A binder to this largely helical site on a DUF732 domain-containing protein from Pseudomonadota has to cover exposed hydrophobic side chains while satisfying the polar groups among them. Lysine and arginine lie along one helical stretch, and aspartate and asparagine along another. The binder here is a 116-residue nanobody. All structures and binding effects described are computed predictions, and none comes from a laboratory measurement.

Target sequence: MTFKRRVKEVMSKGLWMKRVPQRRVRASVLALAAALSLPLHAADMGDTDAQYAAVATLGESNGIALQCKYLDLVREMKQAVVAHAPKERSFGMAFDDATNRAFLAFAHENATCPTHATLAQQVGERIEGVARAFAAQ

Starting nanobody: EVQLQASGGGLVQAGGSLRLSCAASRSVSGFYFMGWYRQAPGKQRELVASIFGSGSTAYPDSVKGRFAISRDNAENTVYLQMNSLKPEDTAVYYCNTIDNDIEDFWGQGTQVTVSS

Backbone model:
């Protein structure tokens, strides 16, 4: 219980999530200057952030799959990034950075591997999240 | 099919340096993941360095700042530079790679012994 909570807490409070709160603070500053125009600016600025967030969230599951040697799930997630994201180094790096952080965190905490079925369900949901994030372009 | 050859281990004084090499038996320009692991007697195998095809690297706190992983695609080789070695770094070191087809390969271990 404490072990699983610690891993979850690291992922939810990790370095990749800290940027999102800072961007919301910046949007609040813009709202003070032009409240009626804020929805239009926030919508345009949010699409790229949502795309990187979706890719990083999938990468978290990939780090667990790598640690647990669920290589079929690793293939599926890698294929999903290729299928949905533009062929740009930045998205591949975001996926790999999140994968590497999750892999290292899982290994360090000696976290118990989820069952293949449990992780496969999470992977399916997160692949759909990636597909939605890039379909809104 | 891919065979990994780990080398560069040996006996070194505390504070010294070693460079480990992991060479692939054939051209593997598409490494997806490479990891260096170590195992001391009576302990579990632990990751000490990782690198992805993008160049993303990661290290546990126990070796961060002392160890550096790098790759040479032209030579199909991955290196682990180990600096400021301590007696607790004594272990058998293993390299692991996952290729772009997501197949898992392990090298033979190389012994690193750090004397106090």
């Amino acid at each position: 219980m404490t072990f699983k909570r610690r891993v979850k807490e690291v992922m939810s409070k990790g370095l990749w999530m800290k940027r999102v709160p800072q961007r919301r603070v910046r949007a609040s500053v813009l709202a003070l200057a032009a409240a009626l125009s804020l929805p239009l600016h926030a919508a345009d600025m949010g699409d790229t952030d949502a795309q990187y967030a979706a890719v990083a969230t999938l990468g978290e599951s990939n780090g667990i799959a790598l640690q647990c040697k669920y290589l079929d799930l690793v293939r599926e997630m890698k294929q999903a990034v290729v299928a949905h994201a533009p062929k740009e180094r930045s998205f591949g790096m975001a996926f790999d950075d999140a994968t590497n952080r999750a892999f290292l965190a899982f290994a360090h905490e000696n976290a118990t591997c989820p069952t293949h079925a449990t992780l496969a369900q999470q992977v399916g949901e997160r692949i759909e999240g990636v597909a939605r994030a890039f379909a809104a372009q | 099919e891919v065979q990994l050859q780990a080398s560069g281990g040996g006996l070194v004084q505390a504070g010294g340096s070693l460079r480990l090499s992991c060479a692939a038996s054939r051209s593997v320009s598409g490494f997806y993941f490479m990891g260096w692991y170590r195992q001391a007697p009576g302990k579990q195998r632990e990751l000490v360095a990782s690198i992805f095809g993008s160049g993303s690297t990661a290290y546990p706190d126990s070796v961060k700042g002392r160890f550096a992983i790098s790759r040479d695609n032209a030579e199909n080789t991955v290196y682990l530079q180990m600096n400021s070695l301590k007696p607790e770094d004594t272990a058998v070191y293993y390299c692991n790679t996952i290729d772009n087809d997501i197949e898992d390969f392990w090298g033979q271990g190389t012994q690193v012994t750090v004397s106090s």

Numbering is sequential along each chain and follows no antibody scheme. In the starting model, CDR1 places Tyr32 against target Asn62 and Lys78, and Phe33 against target Phe103. In CDR2, Ser50, Ser54 and Ser56 hydrogen-bond to target Asn100, Asp96 and Asp97, respectively, while Phe52 reaches across to target Leu66. In CDR3, Ile102 rests on target Leu71, Val74 and Arg75, and Asp104 pairs with target Lys69. Each mutant is built from and compared with the working design, the best so far, which is initially this sequence.

S54T/N100D is predicted to be deleterious. Thr54 keeps the hydrogen bond to target Asp96 and adds contact with Met93, while binder residue 100 only grazes target Lys78 as either Asn or Asp. These contacts do not explain the decline.

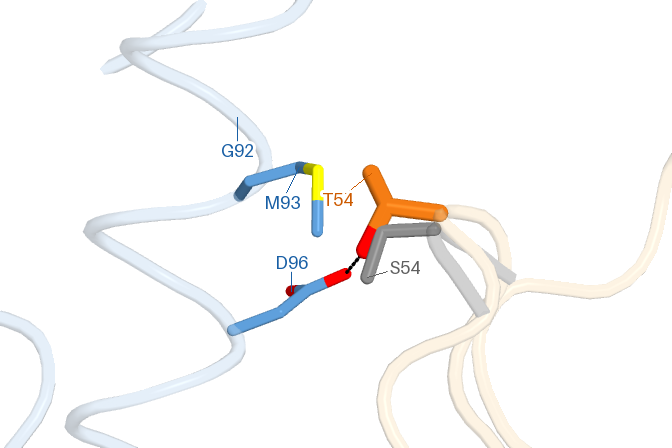
S54T beside target Gly92, Met93 and Asp96, with the old side chain in gray, the new one in orange and target residues in blue. Here and below, any dashes link polar atoms that lie close in one sampled model; some don't hold up in repeat predictions, and the text doesn't count them.

S50L/S54G is computed to be unfavorable. Leu50 trades a hydrogen bond to target Asn100 for contact with Phe103, and Gly54 gives up the bond to target Asp96. Binder Tyr32, Phe33 and Phe52 also lose some packing, so the added hydrophobic contact probably does not repay the losses.

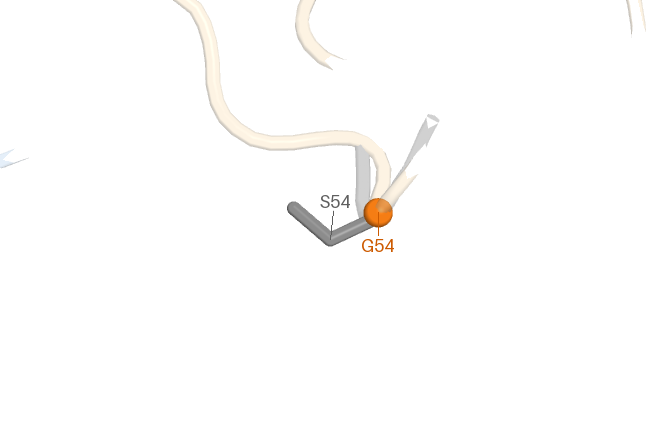
S54G, with the old binder laid onto the new pose and no target residue near enough to draw.

F52M/A58Y is predicted to be neutral and is not retained. Met52 keeps target Leu66 and Asn100 but leaves Asp96 and Thr99, while Tyr58 lies against target Leu104 and Ala107. The pose shifts, and the CDR2 serines lose their hydrogen bonds. New contacts, including a hydrogen bond from binder Asn96 to target Lys69, may compensate.

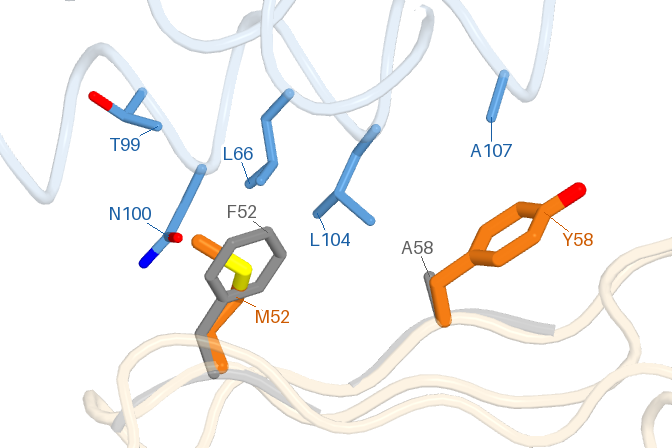
F52M/A58Y with target Leu66, Thr99, Asn100, Leu104 and Ala107, the old binder laid onto the new pose.

I102M/D104E is predicted to be beneficial and becomes the working design. In CDR3, Met102 loses the backbone hydrogen bond that Ile102 makes to target Arg75, but keeps the packing on Leu71, Val74 and Arg75 and extends it to Lys78. Glu104 preserves the salt bridge to target Lys69 and now also lies against that residue. Binder Ser54 and Ser56 gain contacts at the target aspartates. Longer, flexible side chains plausibly fit this region better, although neither mutation is tested alone.

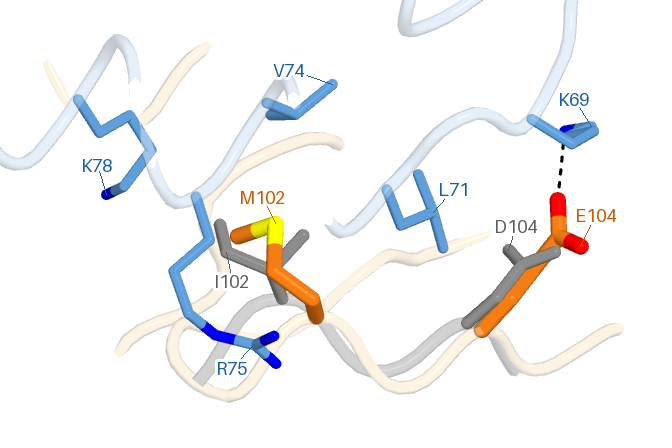
I102M/D104E with target Lys69, Leu71, Val74, Arg75 and Lys78.

Y32F/N100D is computed to be neutral, leaving the working design unchanged. Lacking the hydroxyl, Phe32 loses the hydrogen bond to target Asn62 and sits against Val74 and Lys78. Binder Asp100 forms a salt bridge with that lysine, which Met102 no longer contacts. The gains and losses may roughly cancel.

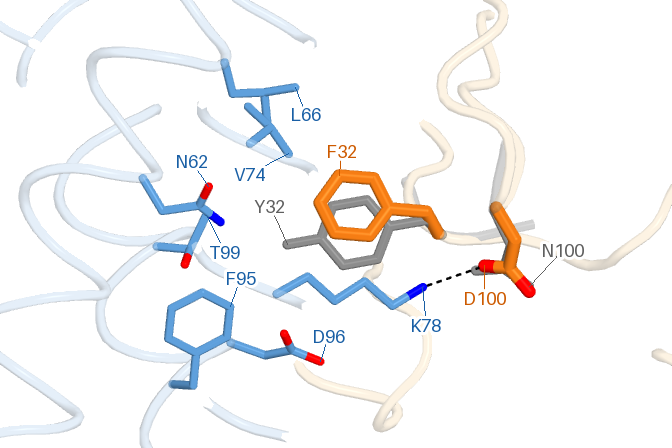
Y32F/N100D among target residues including Asn62, Leu66, Val74 and Lys78.

S56G/E104G is predicted to be strongly deleterious. Gly56 forfeits the serine's hydrogen bonds to target Asp97 and Asn100, and Gly104 cannot pair with target Lys69. Binder Ser50 loses its hydrogen bond too. Removing polar anchors from both CDR2 and CDR3 is the likely cost, even though binder Asn96 now bonds to the lysine.

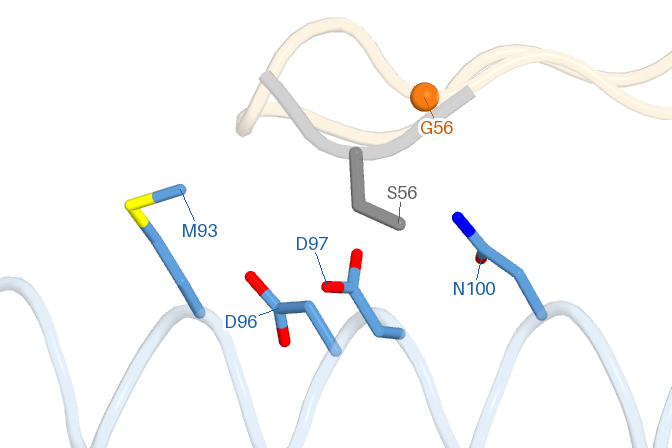
S56G with target Met93, Asp96, Asp97 and Asn100.

S56L/I98L is computed to be highly unfavorable. In CDR3, Leu98 makes firmer contact with target Leu71 than Ile98 does. Leu56, however, has no hydroxyl to offer and only brushes target Asp96 and Asp97. The pose moves and binder Ser50 and Ser54 each lose a hydrogen bond, suggesting that a hydrocarbon side chain suits this acidic patch poorly.

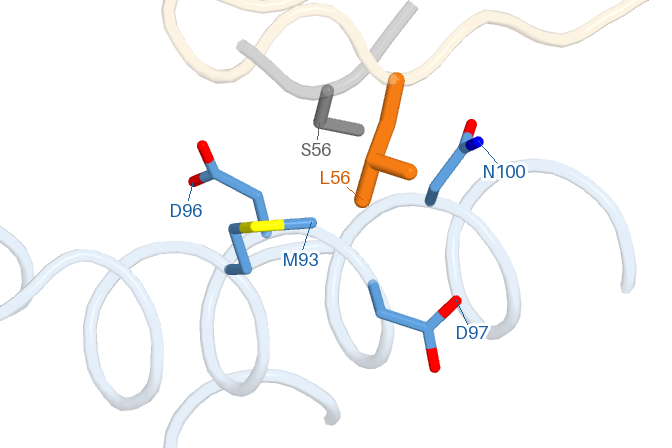
S56L with target Met93, Asp96, Asp97 and Asn100.

For S50L/G53K, the predicted effect is strongly deleterious. Leu50 loses the hydrogen bond to target Asn100. Although Gly53 lies near target Asp96, the lysine that replaces it finds no stable partner. Binder Phe33 and Ser54 also lose contacts, so the added bulk may disturb how CDR2 sits on the helix.

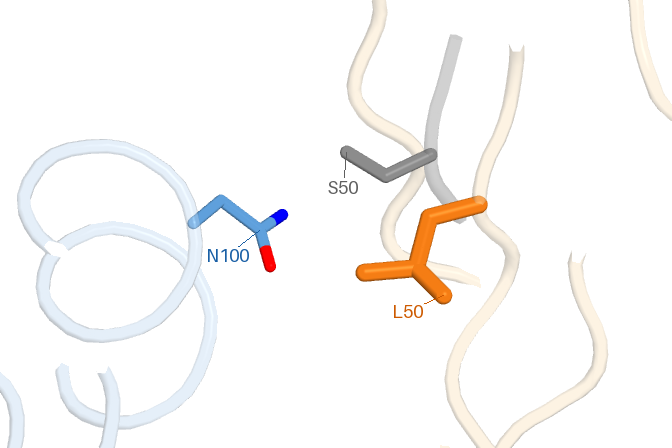
S50L beside target Asn100.

Y32F/F52Y is computed to be markedly unfavorable. Phe32 lies on target Leu66, Val74 and Lys78 without the bond to Asn62, and binder Met102 again leaves Lys78. Tyr52 touches the same residues as Phe52, so the contacts do not explain the size of the drop. Its hydroxyl may be poorly accommodated, or Y32F may be costly without the salt bridge that N100D supplies.

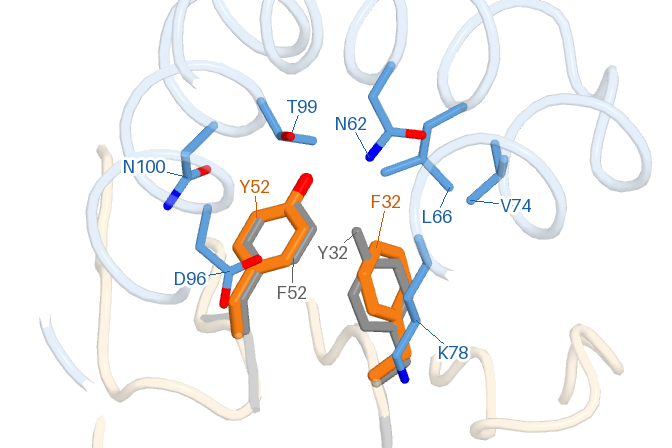
Y32F/F52Y with target Asn62, Leu66, Val74, Lys78, Asp96, Thr99 and Asn100.

F33S/E104I is predicted to be strongly deleterious. Ser33 retains none of the ring's packing on target Leu66 and Phe103, and Ile104 exchanges the salt bridge to target Lys69 for contact with Leu71. Binder Ser54 and Ser56 lose backbone hydrogen bonds as well. Both the lost hydrophobic cover and the lost charge pair probably contribute.

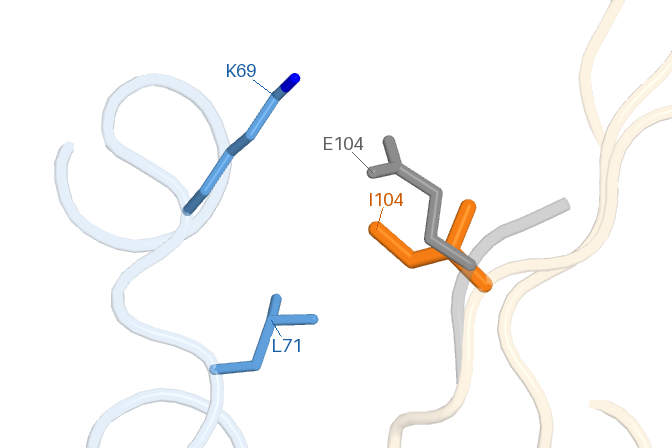
E104I with target Lys69 and Leu71.

F33S/S56G is computed to be unfavorable by a wide margin. Neither new residue holds a steady contact, whereas Phe33 covers hydrophobic surface and Ser56 bonds to target Asp97 and Asn100. The nanobody repositions, gaining a hydrogen bond from its Tyr37 to target Lys69 but losing the Ser50 hydrogen bond and part of the Phe52 packing. The smaller residues appear unable to hold the earlier pose.

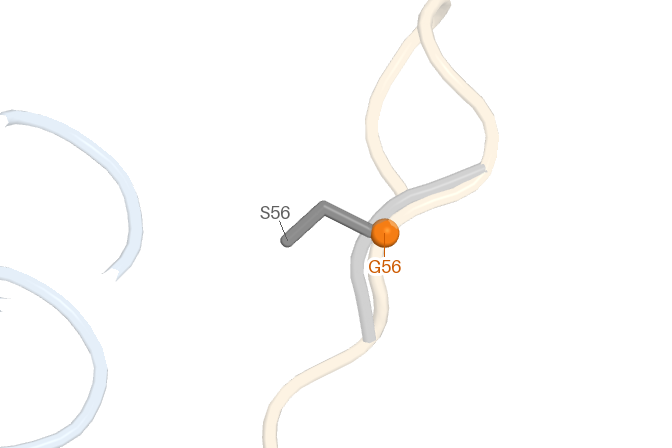
S56G, with the old binder laid onto the new pose and no target residue within drawing distance.

Y32P/S56F is predicted to be severely deleterious. The complex cannot be modelled with confidence, so the new contacts are unknown. The mutations remove hydroxyls that serve the regions around target Asn62 and Asp97. Proline may also distort CDR1, and phenylalanine may crowd the acidic patch.

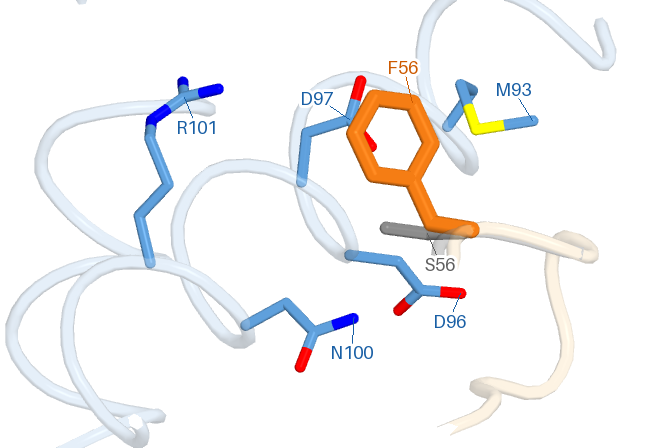
S56F laid onto the earlier design's pose, with target Met93, Asp96, Asp97, Asn100 and Arg101.

F33L/F52M is computed to be favorable and is carried into the working design. Both residues give up target Leu66, but Leu33 keeps target Phe103 and Met52 keeps target Asp96, Thr99 and Asn100. Binder Tyr32 now covers Leu66, Ala58 meets target Leu104, and Ser50 gains a backbone hydrogen bond to target Asn100, while Ser54 loses one to Asp96. Slimmer hydrophobic side chains may let their neighbors settle closer. The neutral result for F52M with A58Y, in a different background, does not show which mutation matters here.

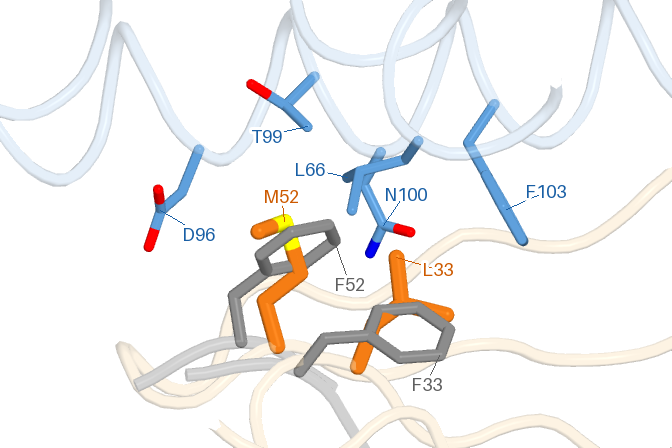
F33L/F52M with target Leu66, Asp96, Thr99, Asn100 and Phe103.

S54N/S56F is predicted to be strongly deleterious. Asn54 loses the serine's contacts with target Met93 and Asp96, and Phe56 keeps only a glancing contact with target Asn100. Binder Ser50 and Ala58 also lose interactions with that asparagine. Larger side chains seem to disrupt the close polar fit of CDR2.

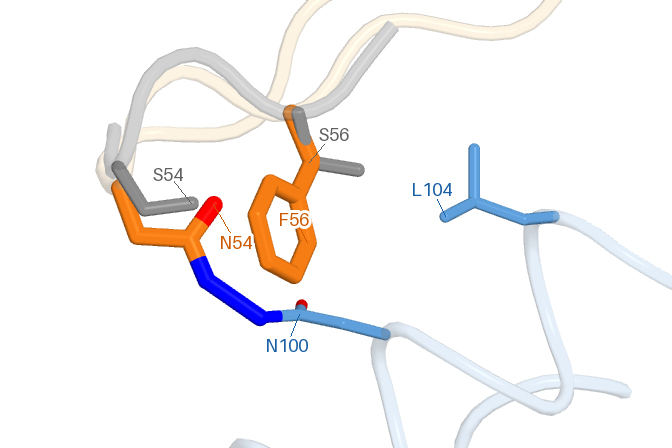
S54N/S56F with target Asn100 and Leu104, the old binder laid onto the new pose.

V28I/M34S is predicted to be beneficial, and both mutations join the working design. Neither CDR1 position makes steady contact with the target before or after the change, but binder Ser54 regains its backbone hydrogen bond to target Asp96. An indirect effect on loop shape is possible, though the contacts do not establish one.

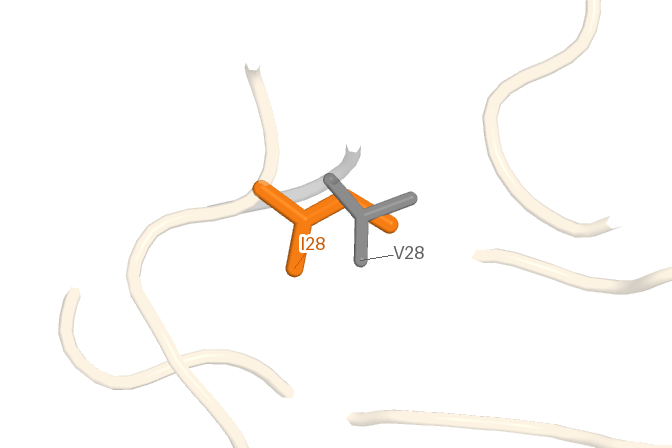
V28I, with no target residue close enough to draw.

S50P/D101T is computed to be neutral and is not adopted. Pro50 replaces hydrogen bonds to target Asn100 with packing on Asn100, Phe103 and Leu104. Binder Leu47 reaches target Ala107, while Ser54 loses its backbone bond. The added packing may offset the lost hydrogen bonds. Thr101 keeps the backbone bond to target Arg75, which evidently does not require an acidic side chain.

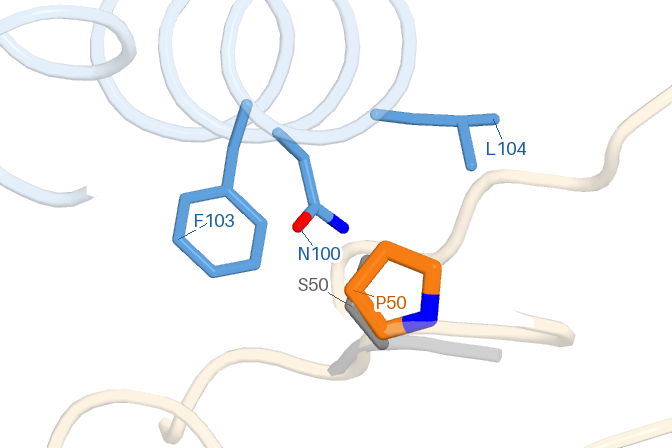
S50P with target Asn100, Phe103 and Leu104.

L33F/M52F, which restores both original rings, is predicted to be deleterious. Both phenylalanines regain target Leu66, but the pose shifts, binder Tyr32 leaves that leucine, and Ala58 leaves target Leu104. This supports the inference that the slimmer pair helps through the fit of its neighbors.

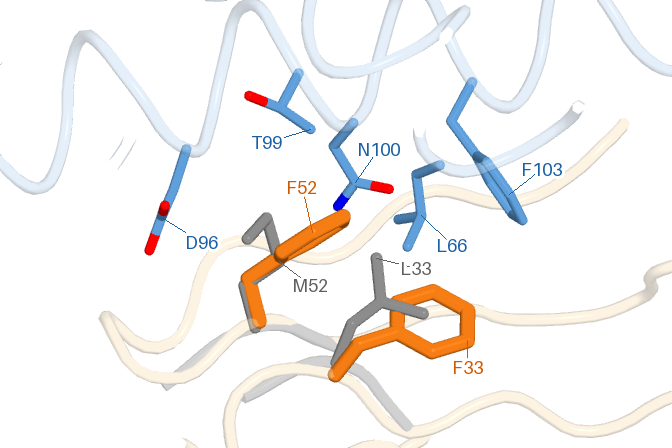
L33F/M52F with target Leu66, Asp96, Thr99, Asn100 and Phe103, the old binder laid onto the new pose.

The best design overall carries V28I/F33L/M34S/F52M/I102M/D104E. It is computed to be far more favorable than the starting nanobody, and its interface is modelled with confidence.

Final sequence: EVQLQASGGGLVQAGGSLRLSCAASRSISGFYLSGWYRQAPGKQRELVASIMGSGSTAYPDSVKGRFAISRDNAENTVYLQMNSLKPEDTAVYYCNTIDNDMEEFWGQGTQVTVSS

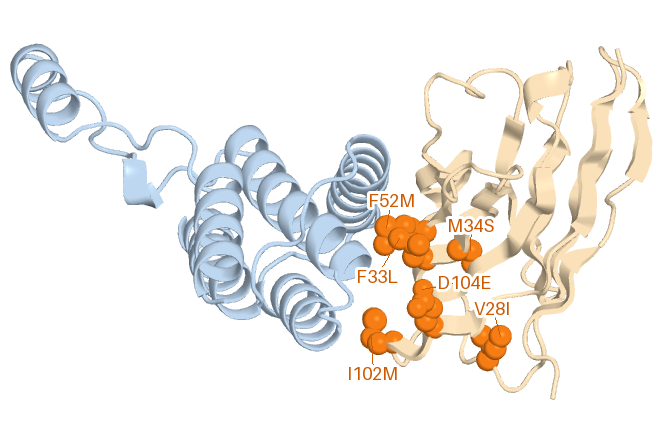
The whole final complex, with the target in pale blue, the binder in pale orange and side chains that differ from the start as orange spheres.

Against this target, the predictions favor small hydroxyl-bearing residues in CDR2, with Ser54 and Ser56 facing target Asp96, Asp97 and Asn100. Ser50 adds to this network, although proline appears tolerable there. They favor Leu33 on target Phe103 and Met52 along target Asp96, Thr99 and Asn100 over a pair of phenylalanines, with Tyr32 bonding to target Asn62 and covering Leu66, Val74 and Lys78. In CDR3, they favor a flexible hydrophobic Met102 on target Leu71, Val74 and Arg75, together with an acidic Glu104 opposite target Lys69. The binder pair Ile28 and Ser34 is also preferred, despite making no steady target contact.

Because every mutant changes two positions, these assignments remain inferences. The most consistent warning is against replacing binder Ser56, since every mutant with Gly, Leu or Phe there is predicted to be strongly deleterious. The predictions also disfavor combinations that replace Ser54, put leucine at 50 or tyrosine at 52, shrink residue 33 to serine, or remove the negative charge at binder position 104.